The target was a YolD-like family protein from Rummeliibacillus, or possibly one domain of it. The site combined a helical stretch near the N-terminus with strands, a loop and a short helix from further along the chain.

Target sequence: MPLGFPKPKRVKKSAKHPDRDEFDLEELAMTLNEAMNTNKTYSFAIFIQDEPIVGKVTKMDPNTKLITIQRYGEIFKAHFLDILKVNSYEG

The starting binder, an antibody Fv: VH: EVQLVQSGAEVKKPGSSVKVSCKASGGTLRLYIYNWVRQAPGQGLEWMGGISPKRDLINYAQKFQGRVTITADESTSTAYMELSSLRSEDTAVYFCARILIFVPSRSAIWGQGTMVTVSS VL: QSVLTQPPSASGTPGLRVTISCSGSSSDIGISQINWYQHLPGTAPKLLIHSTNKRASGVPDRFSGSKSGTSASLAISGLQSEDEADYYCAAFDDILIAWVFGGGTKLTVL

A model of the two together, with the target as the first chain:
């Protein structure tokens, strides 16, 4: 009598980034650049992540397209296109 | 909305040089790669070269190497293209176009074009 | 280096569909994102398709792009008289800073 295991759930195809026009992406780039230059703490909504990432933009790498967000001793890197929203942080 | 405004049309004699400007309304030059593309009458679009101020990198199409100089002035948000030793076949509309460095697969924003006529 | 080859001309009938091909001679077209531009003489080129198959902002649904191997295609369905223009495929290498344009296709409607 064979053991019945549930069939593994098929991994969903990778989600796609939401459609954003060229002006939205330029505004994002300007916001990130300003965030880096001002050295202030922001809250970042990240694609597929449930919780925002809080920190300061410390690097914008033009070759890899990775944005480095640091909070104290913790480092998080996200691709430019994975950053969905930048909010002020007061806390 | 960001716009690229180019300098006005020019009429030049063979053997001289032309310098075309491309001024961005607002924004930081360092977020973009600035390119120059021309179209001669009856011809296709032809890339001449581009500059990335953030990366301190310039590249020129082989056809124009030695005759073209591309520069950028961050203080005025203006890119320049200078073409020397002009010939009649350099008669063309010259476009600047910028590409956001973080999403290079996306569109360029284009200037309105600058007509350069090379004639005796 | 990379060369993108297009037919020099194409024609189509209003209301029907036309396709314009773009073939690469290098591995870059197989990996690179292909853009399509519409160009009317006297104006700046207009982006129609970016990232091979994504319509730019404001571009009607009748424009579509695709890629297979070293070949990309622009399709225009429901062809209209204002679609008569030059069409260019292009690829941009941001690491080297190099922009490759196809030779262009002059589309005649009717």
């Amino acid at each position: 009598m064979p053991l019945g295991f549930p069939k593994p759930k098929r991994v969903k195809k990778s989600a796609k980034h939401p459609d954003r026009d060229e002006f939205d992406l330029e505004e994002l780039a300007m916001t990130l650049n300003e965030a880096m230059n001002t050295n202030k703490t922001y809250s970042f909504a990240i694609f597929i992540q449930d919780e925002p990432i809080v920190g300061k933009v410390t690097k914008m790498d033009p070759n890899t397209k990775l944005i480095t967000i640091q909070r104290y001793g913790e480092i998080f890197k996200a691709h430019f296109l994975d950053i969905l929203k930048v909010n002020s942080y007061e806390g | 909305e960001v716009q690229l405004v180019q300098s006005g049309a020019e009429v030049k004699k063979p053997g001289s040089s032309v310098k075309v400007s491309c001024k961005a309304s607002g924004g930081t030059l360092r977020l973009y790669i600035y390119n120059w593309v021309r179209q001669a009458p009856g011809q296709g679009l032809e890339w001449m070269g581009g500059i990335s101020p953030k990366r301190d990198l310039i590249n020129y199409a082989q056809k124009f190497q030695g005759r073209v100089t591309i520069t950028a002035d961050e203080s005025t948000s203006t890119a320049y293209m200078e073409l020397s030793s002009l010939r009649s076949e350099d008669t063309a509309v010259y476009f600047c176009a910028r590409i956001l460095i973080f999403v290079p697969s996306r569109s360029a924003i284009w200037g309105q074009g600058t007509m350069v006529t090379v004639s005796s | 280096q990379s060369v993108l080859t297009q037919p020099p001309s194409a024609s189509g009938t209003p209301g029907l569909r036309v396709t314009i091909s773009c073939s690469g001679s290098s591995s870059d077209i197989g990996i690179s994102q292909i853009n399509w531009y519409q160009h009317l003489p006297g104006t700046a080129p207009k982006l129609l398709i970016h990232s091979t198959n994504k319509r730019a902002s404001g571009v009607p649904d009748r424009f579509s792009g695709s890629k297979s191997g070293t070949s990309a295609s622009l399709a225009i369905s429901g062809l209209q008289s204002e679609d008569e223009a030059d069409y260019y495929c292009a690829a941009f290498d941001d690491i080297l800073i190099a922009w490759v344009f196809g030779g262009g296709t002059k589309l005649t409607v009717l």

Numbering runs sequentially along each chain. Binder residues are marked VH or VL, and unmarked residues belong to the target. All structures and outcomes here come from computational prediction, and real binding could differ.

At the start, VH CDR-H3 lay against hydrophobic residues including Leu25, Met60, Phe80 and Leu81. CDR-H1 met the helix around Ala29, and CDR-H2 reached the loop at Pro62. Each design was made from, and compared with, the best one so far, called the reference.

The first design combined VH R55H, R98N and I101W. VH Arg55 had touched Pro62 and hydrogen-bonded to Asn63, VH Arg98 had formed a salt bridge with Glu26, and VH Ile101 had met Pro62 while making a backbone hydrogen bond to Lys65. Predicted affinity was much lower. The histidine and tryptophan still reached Pro62, but the pose shifted and those polar links disappeared, which probably contributed to the loss.

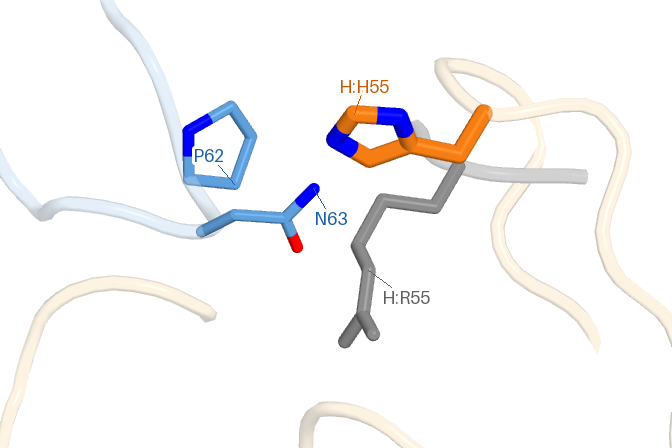
VH R55H beside Pro62 and Asn63, with the old side chain gray, the new one orange and target residues blue. These views use one predicted model apiece and draw its polar contacts as dashes; some don't hold up in repeat predictions, and the text doesn't count them.

Next came a single swap in CDR-H1, VH T28I, where the threonine had only grazed Asn33. The modelled interface improved, and this design became the reference. The isoleucine rested against Asn33, suggesting that a larger nonpolar side chain covered the helix surface more fully.

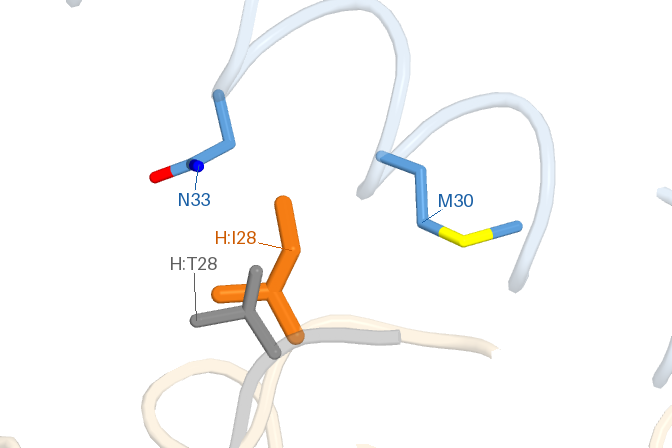
VH T28I near Met30 and Asn33.

VH P104L, R106K and S107Q changed CDR-H3 together. The proline had contacted Lys65, the arginine had touched Leu25 and hydrogen-bonded to the Arg20 backbone, and the serine had hydrogen-bonded to Glu22. This was a far poorer predicted binder. It could not be placed reliably on the target, so there were no contacts to explain why. Removing a proline can loosen a loop, though that effect was not isolated.

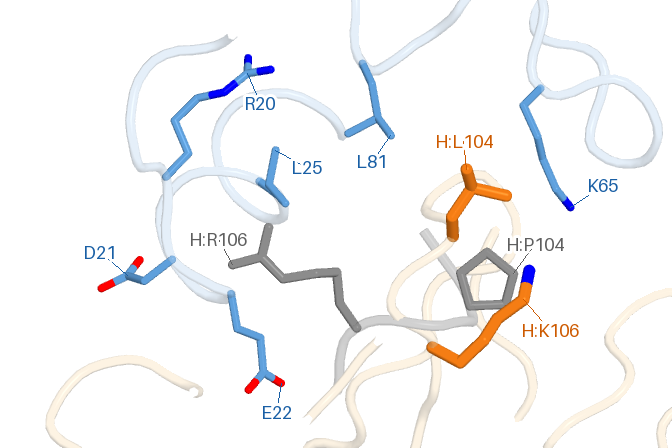
VH R106K and P104L laid onto the earlier design's pose, with Arg20, Glu22, Leu25 and Lys65.

In CDR-H1, VH I28L and L31F replaced the isoleucine on Asn33 and a leucine spanning Ala29, Met30 and Asn33. The modelled interface deteriorated sharply. VH Leu28 found no stable partner, while VH Phe31 touched Asn33 and Met60 but left Ala29 and Met30. Both swaps preserved hydrophobic character, so shape was the likelier problem.

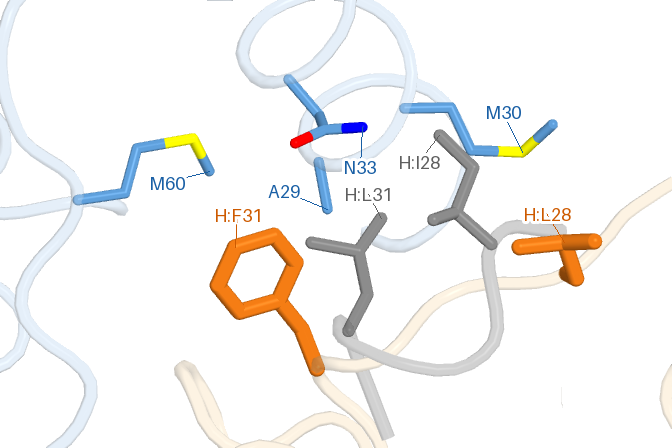
VH L31F and I28L with Ala29, Met30, Asn33 and Met60.

Another design carried VH Y32F, I99A and I101V. VH Tyr32 had leaned on Glu26 and hydrogen-bonded to it, VH Ile99 had no consistent target contact, and VH Ile101 had engaged Pro62 and Lys65. Predicted affinity was higher, and all three swaps were carried forward.

The phenylalanine stayed on Glu26 without the hydrogen bond, the valine preserved the isoleucine's interactions, and the alanine remained out of contact. VH Lys54 gained Met60 and VH Phe102 gained Ile67, although they came with losses: VH Ile28 left Asn33 and VH Phe102 left Asp61. The smaller side chains may have let the loops settle more snugly.

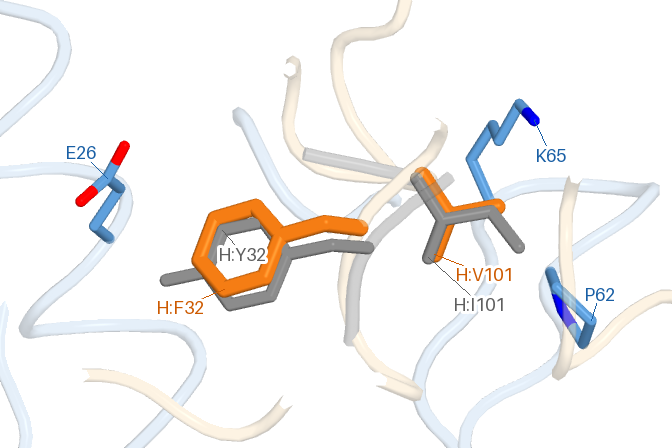
VH I101V and Y32F with Glu26, Pro62 and Lys65.

VH F32N, K54D and L100Y then altered all three heavy-chain loops. The phenylalanine had rested on Glu26, the lysine on Met60 and Pro62, and the leucine among Leu25, Glu26, Ala29 and Phe80. The result was a much poorer predicted binder. The pose moved, the asparagine and aspartate had no lasting contacts, and the tyrosine retained only Ala29 and Phe80. Lost nonpolar packing was a plausible cause.

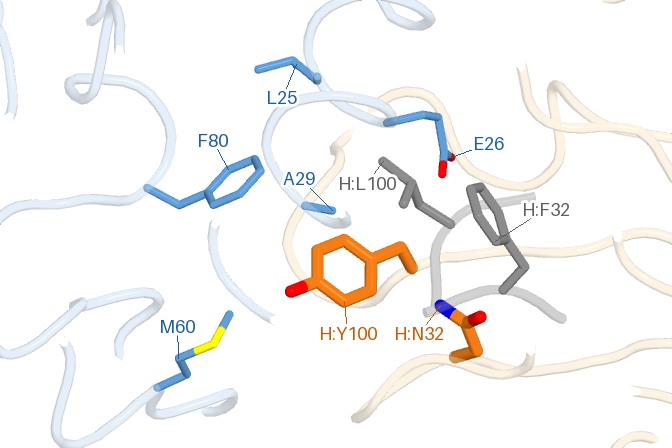
VH L100Y and F32N with Leu25, Glu26, Ala29, Met60 and Phe80.

VH L31N was paired with VH L100I, replacing the leucine on Ala29 and Met30 and the leucine between the helix and Phe80. Predicted affinity was far lower, and no dependable pose emerged. Asparagine is polar and isoleucine branches closer to the backbone than leucine, so either might have spoiled the fit.

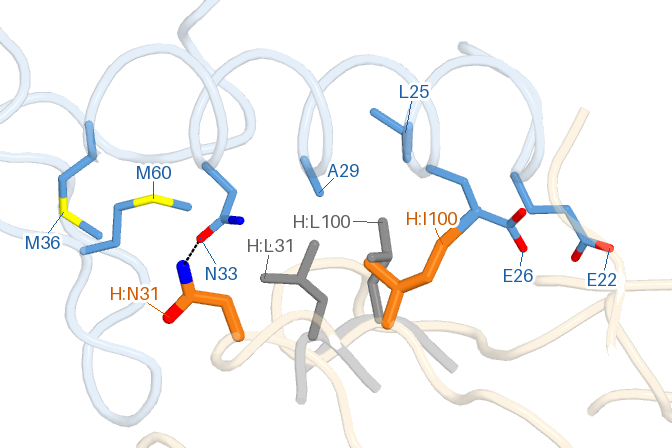
VH L100I and L31N near Leu25, Glu26, Ala29 and Asn33.

The same two helix-facing leucines were changed by VH L31P and L100N, alongside VL D94S, whose aspartate had formed a salt bridge with Lys65. The modelled interface deteriorated severely. The binder's placement was again uncertain, leaving the cause open, but the swaps had removed both hydrophobic bulk and a complementary charge.

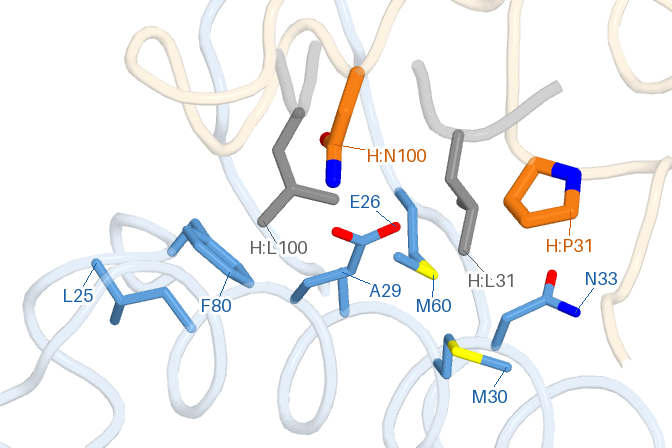
VH L100N and L31P near Leu25, Ala29, Met30 and Phe80.

VH K54M came with VL I95S. The lysine had lain across Met60 and Pro62, whereas the isoleucine had no regular contact with the target. This design was a better predicted binder and took over as the reference. The methionine met the same partners, and the serine stayed clear of the target. An uncharged chain plausibly suited that nonpolar patch better, although the light-chain swap could also have contributed.

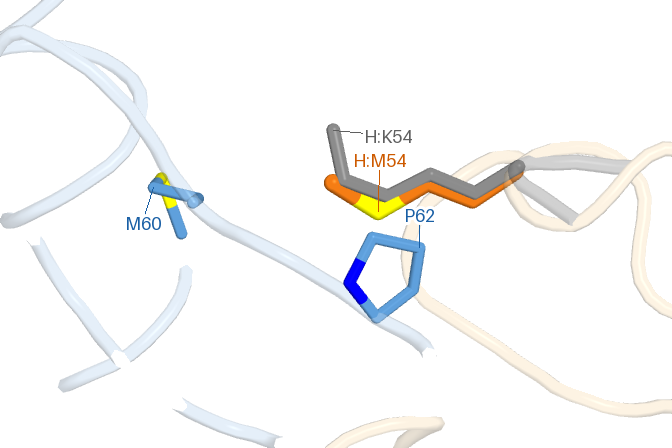
VH K54M beside Met60 and Pro62.

VH L100K and F102M changed the middle of CDR-H3. The leucine had bridged the helix and Phe80, and the phenylalanine had nestled among Met60, Pro62, Lys65, Ile67 and Phe80. Predicted affinity was markedly lower. The lysine formed a salt bridge with Glu22 but left Ala29 and Phe80. The methionine touched Asp61, Lys65 and Phe80, giving up Met60, Pro62 and Ile67. The new charge pair apparently could not repay the lost packing.

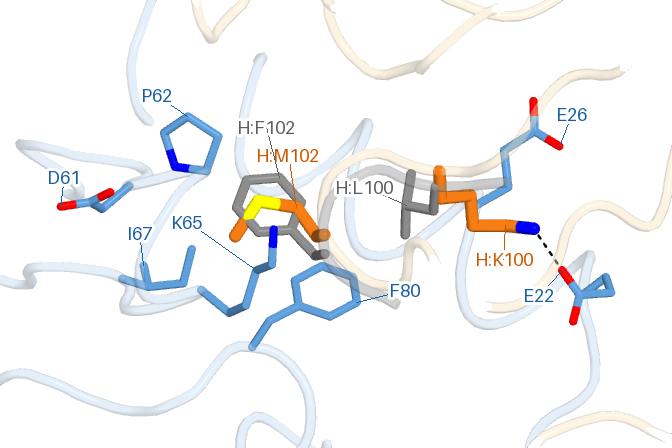
VH F102M and L100K with Glu22, Glu26, Asp61, Lys65, Ile67 and Phe80.

The next swaps were VH G27V, M54V and R106M. The glycine had brushed Met30, the methionine had covered Met60 and Pro62, and the arginine had engaged Leu25 and the Arg20 backbone. The modelled interface was about as good as before, so the reference stayed. VH Val27 skimmed Glu26 and Met30, VH Val54 kept only Pro62, and VH Met106 traded the hydrogen bond for packing along Asp21, Glu22 and Leu25. Gains and losses may have cancelled.

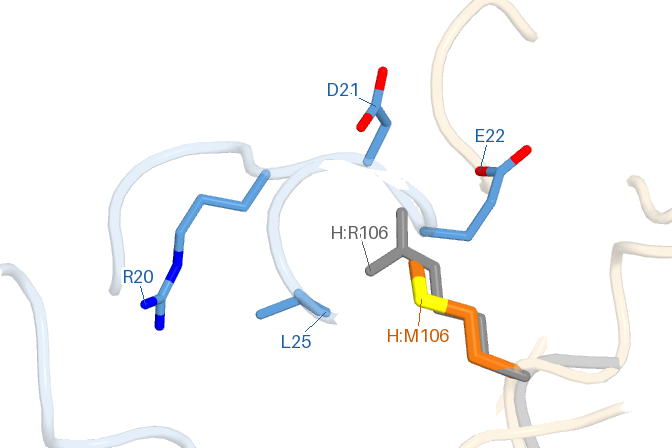
VH R106M with Arg20, Asp21, Glu22 and Leu25.

VH I28P and L100Y were combined with VL S57Y. VH Ile28 by now rested on Met30, VH Leu100 held its place between the helix and Phe80, and VL Ser57 touched Asp21. The design was a substantially poorer predicted binder. The proline kept Met30, and VL Tyr57 added Phe23 and a backbone hydrogen bond with Glu22. However, VH Tyr100 again lost Leu25 and Glu26, and VH Leu31 came off Ala29 and Met30, suggesting that the bulky ring disturbed the fit against the helix.

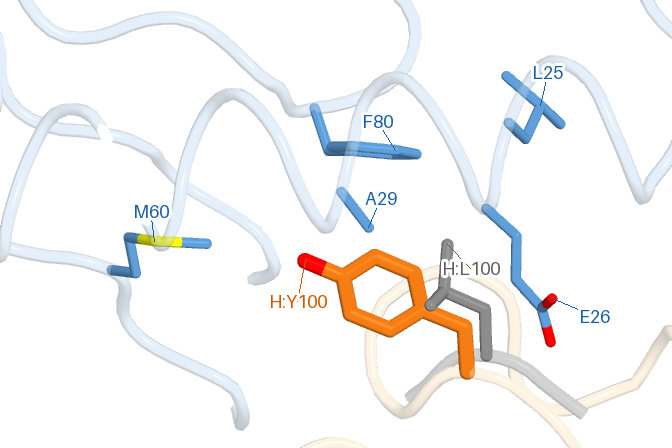
VH L100Y with Leu25, Glu26, Ala29, Met60 and Phe80.

On its own, VH F32S removed the ring that lay against Glu26. Predicted affinity was essentially unchanged, and the swap was not kept. The serine made no stable contact and some packing was lost elsewhere, but VH Val2 picked up Glu26. The ring thus seemed dispensable, making VH F32N a less likely explanation for the earlier large loss.

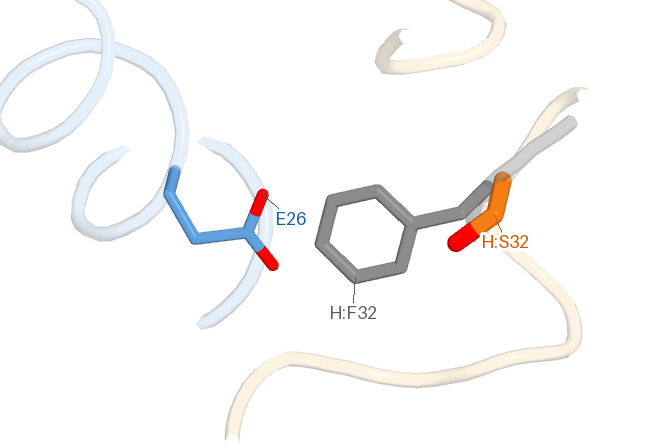
VH F32S beside Glu26.

VH I109F and VL S57E replaced an isoleucine on Glu22 and Phe23 and the serine beside Asp21. The modelled interface neither improved nor deteriorated appreciably, and the reference stood. The phenylalanine extended to Glu26, and VH Arg106 gained a salt bridge with Glu22. The glutamate, though, put a negative charge next to Asp21, which may have offset those additions.

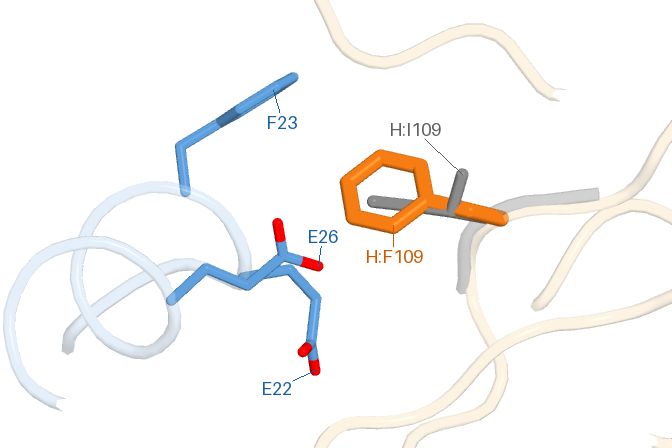
VH I109F with Glu22, Phe23 and Glu26.

VH I28K and L100E put charges in place of the isoleucine on Met30 and the leucine among Leu25, Glu26, Ala29 and Phe80. Predicted affinity was much lower. The lysine only skimmed Met30 and Asn33, while the glutamate held Glu26 and Phe80 but lost Leu25 and Ala29. A carboxylate was probably ill suited to this largely nonpolar spot beside an acidic residue.

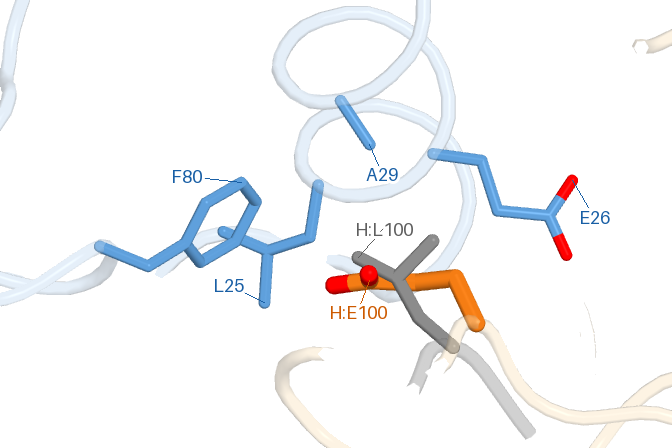
VH L100E with Leu25, Glu26, Ala29 and Phe80.

VH R30K exchanged one basic residue for another, where the arginine had made glancing contact with Asn33 and Met36. It was a comparable predicted binder and was not adopted. The lysine hydrogen-bonded to Asn33, but such a bond at the rim probably gained little over bonding to water.

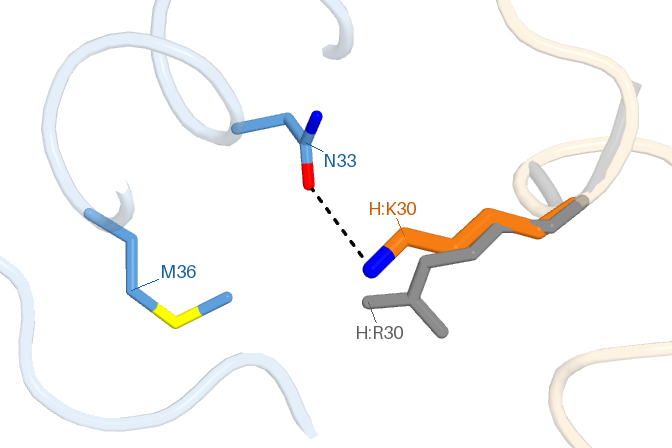
VH R30K near Asn33 and Met36.

VH F102Q alone replaced the ring surrounded by Met60, Pro62, Lys65, Ile67 and Phe80. The modelled interface deteriorated. The glutamine retained only Phe80, and VH Ile28 lost Met30, although VH Arg106 gained a salt bridge with Glu22. A flexible polar side chain likely could not fill this hydrophobic pocket as the ring had.

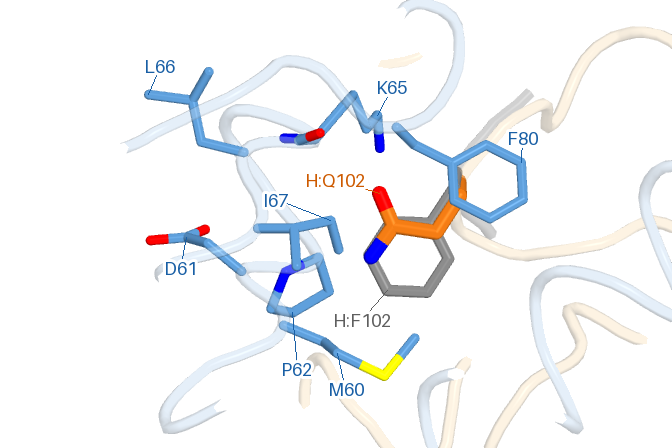
VH F102Q with Met60, Pro62, Lys65, Ile67 and Phe80.

The best design overall carried VH T28I, Y32F, K54M, I99A and I101V, together with VL I95S. Its predicted affinity was far higher than that of the starting Fv, and its interface was modelled with confidence.

Final sequence: VH: EVQLVQSGAEVKKPGSSVKVSCKASGGILRLFIYNWVRQAPGQGLEWMGGISPMRDLINYAQKFQGRVTITADESTSTAYMELSSLRSEDTAVYFCARALVFVPSRSAIWGQGTMVTVSS VL: QSVLTQPPSASGTPGLRVTISCSGSSSDIGISQINWYQHLPGTAPKLLIHSTNKRASGVPDRFSGSKSGTSASLAISGLQSEDEADYYCAAFDDSLIAWVFGGGTKLTVL

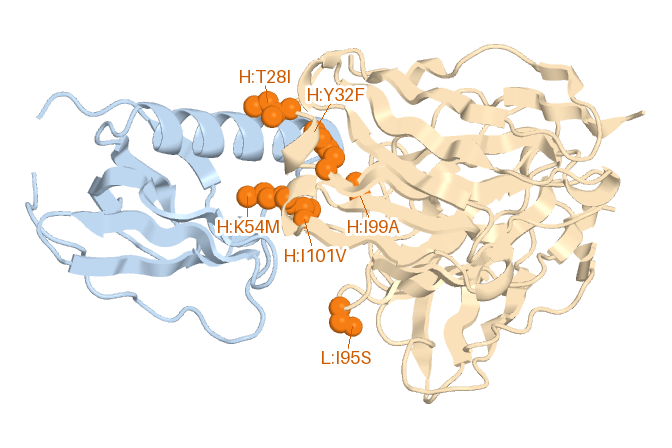
The final complex, with the target pale blue, the binder pale orange and the side chains that differ from the start as orange spheres.

For this target, the predictions favored a well-fitted hydrophobic CDR-H3. That meant a phenylalanine at VH 102 among Met60, Pro62, Ile67 and Phe80, a leucine at VH 100 between the helix and Phe80, and a valine at VH 103 against Leu25, Phe80 and Leu81. The case for VH Phe102 rested partly on a single swap. Every design that replaced VH Leu100 or VH Leu31 was a much poorer predicted binder, though each also carried other swaps.

Around that core, the predictions favored isoleucine at VH 28 and leucine at VH 31 along the helix, and were consistent with a nonpolar side chain at VH 54 beside Pro62 and a compact one at VH 101. The best design also retained salt bridges from VH Arg98 to Glu26 and VL Asp94 to Lys65, and hydrogen bonds from VH Arg55 to Asn63 and the VH 101 backbone to Lys65, although none was tested alone. VH 30 and 32 tolerated the single swaps tried. The changes to avoid, going by the predictions, were polar or charged side chains in the core, larger rings in place of the helix-facing leucines, and new rim contacts gained at the expense of central packing.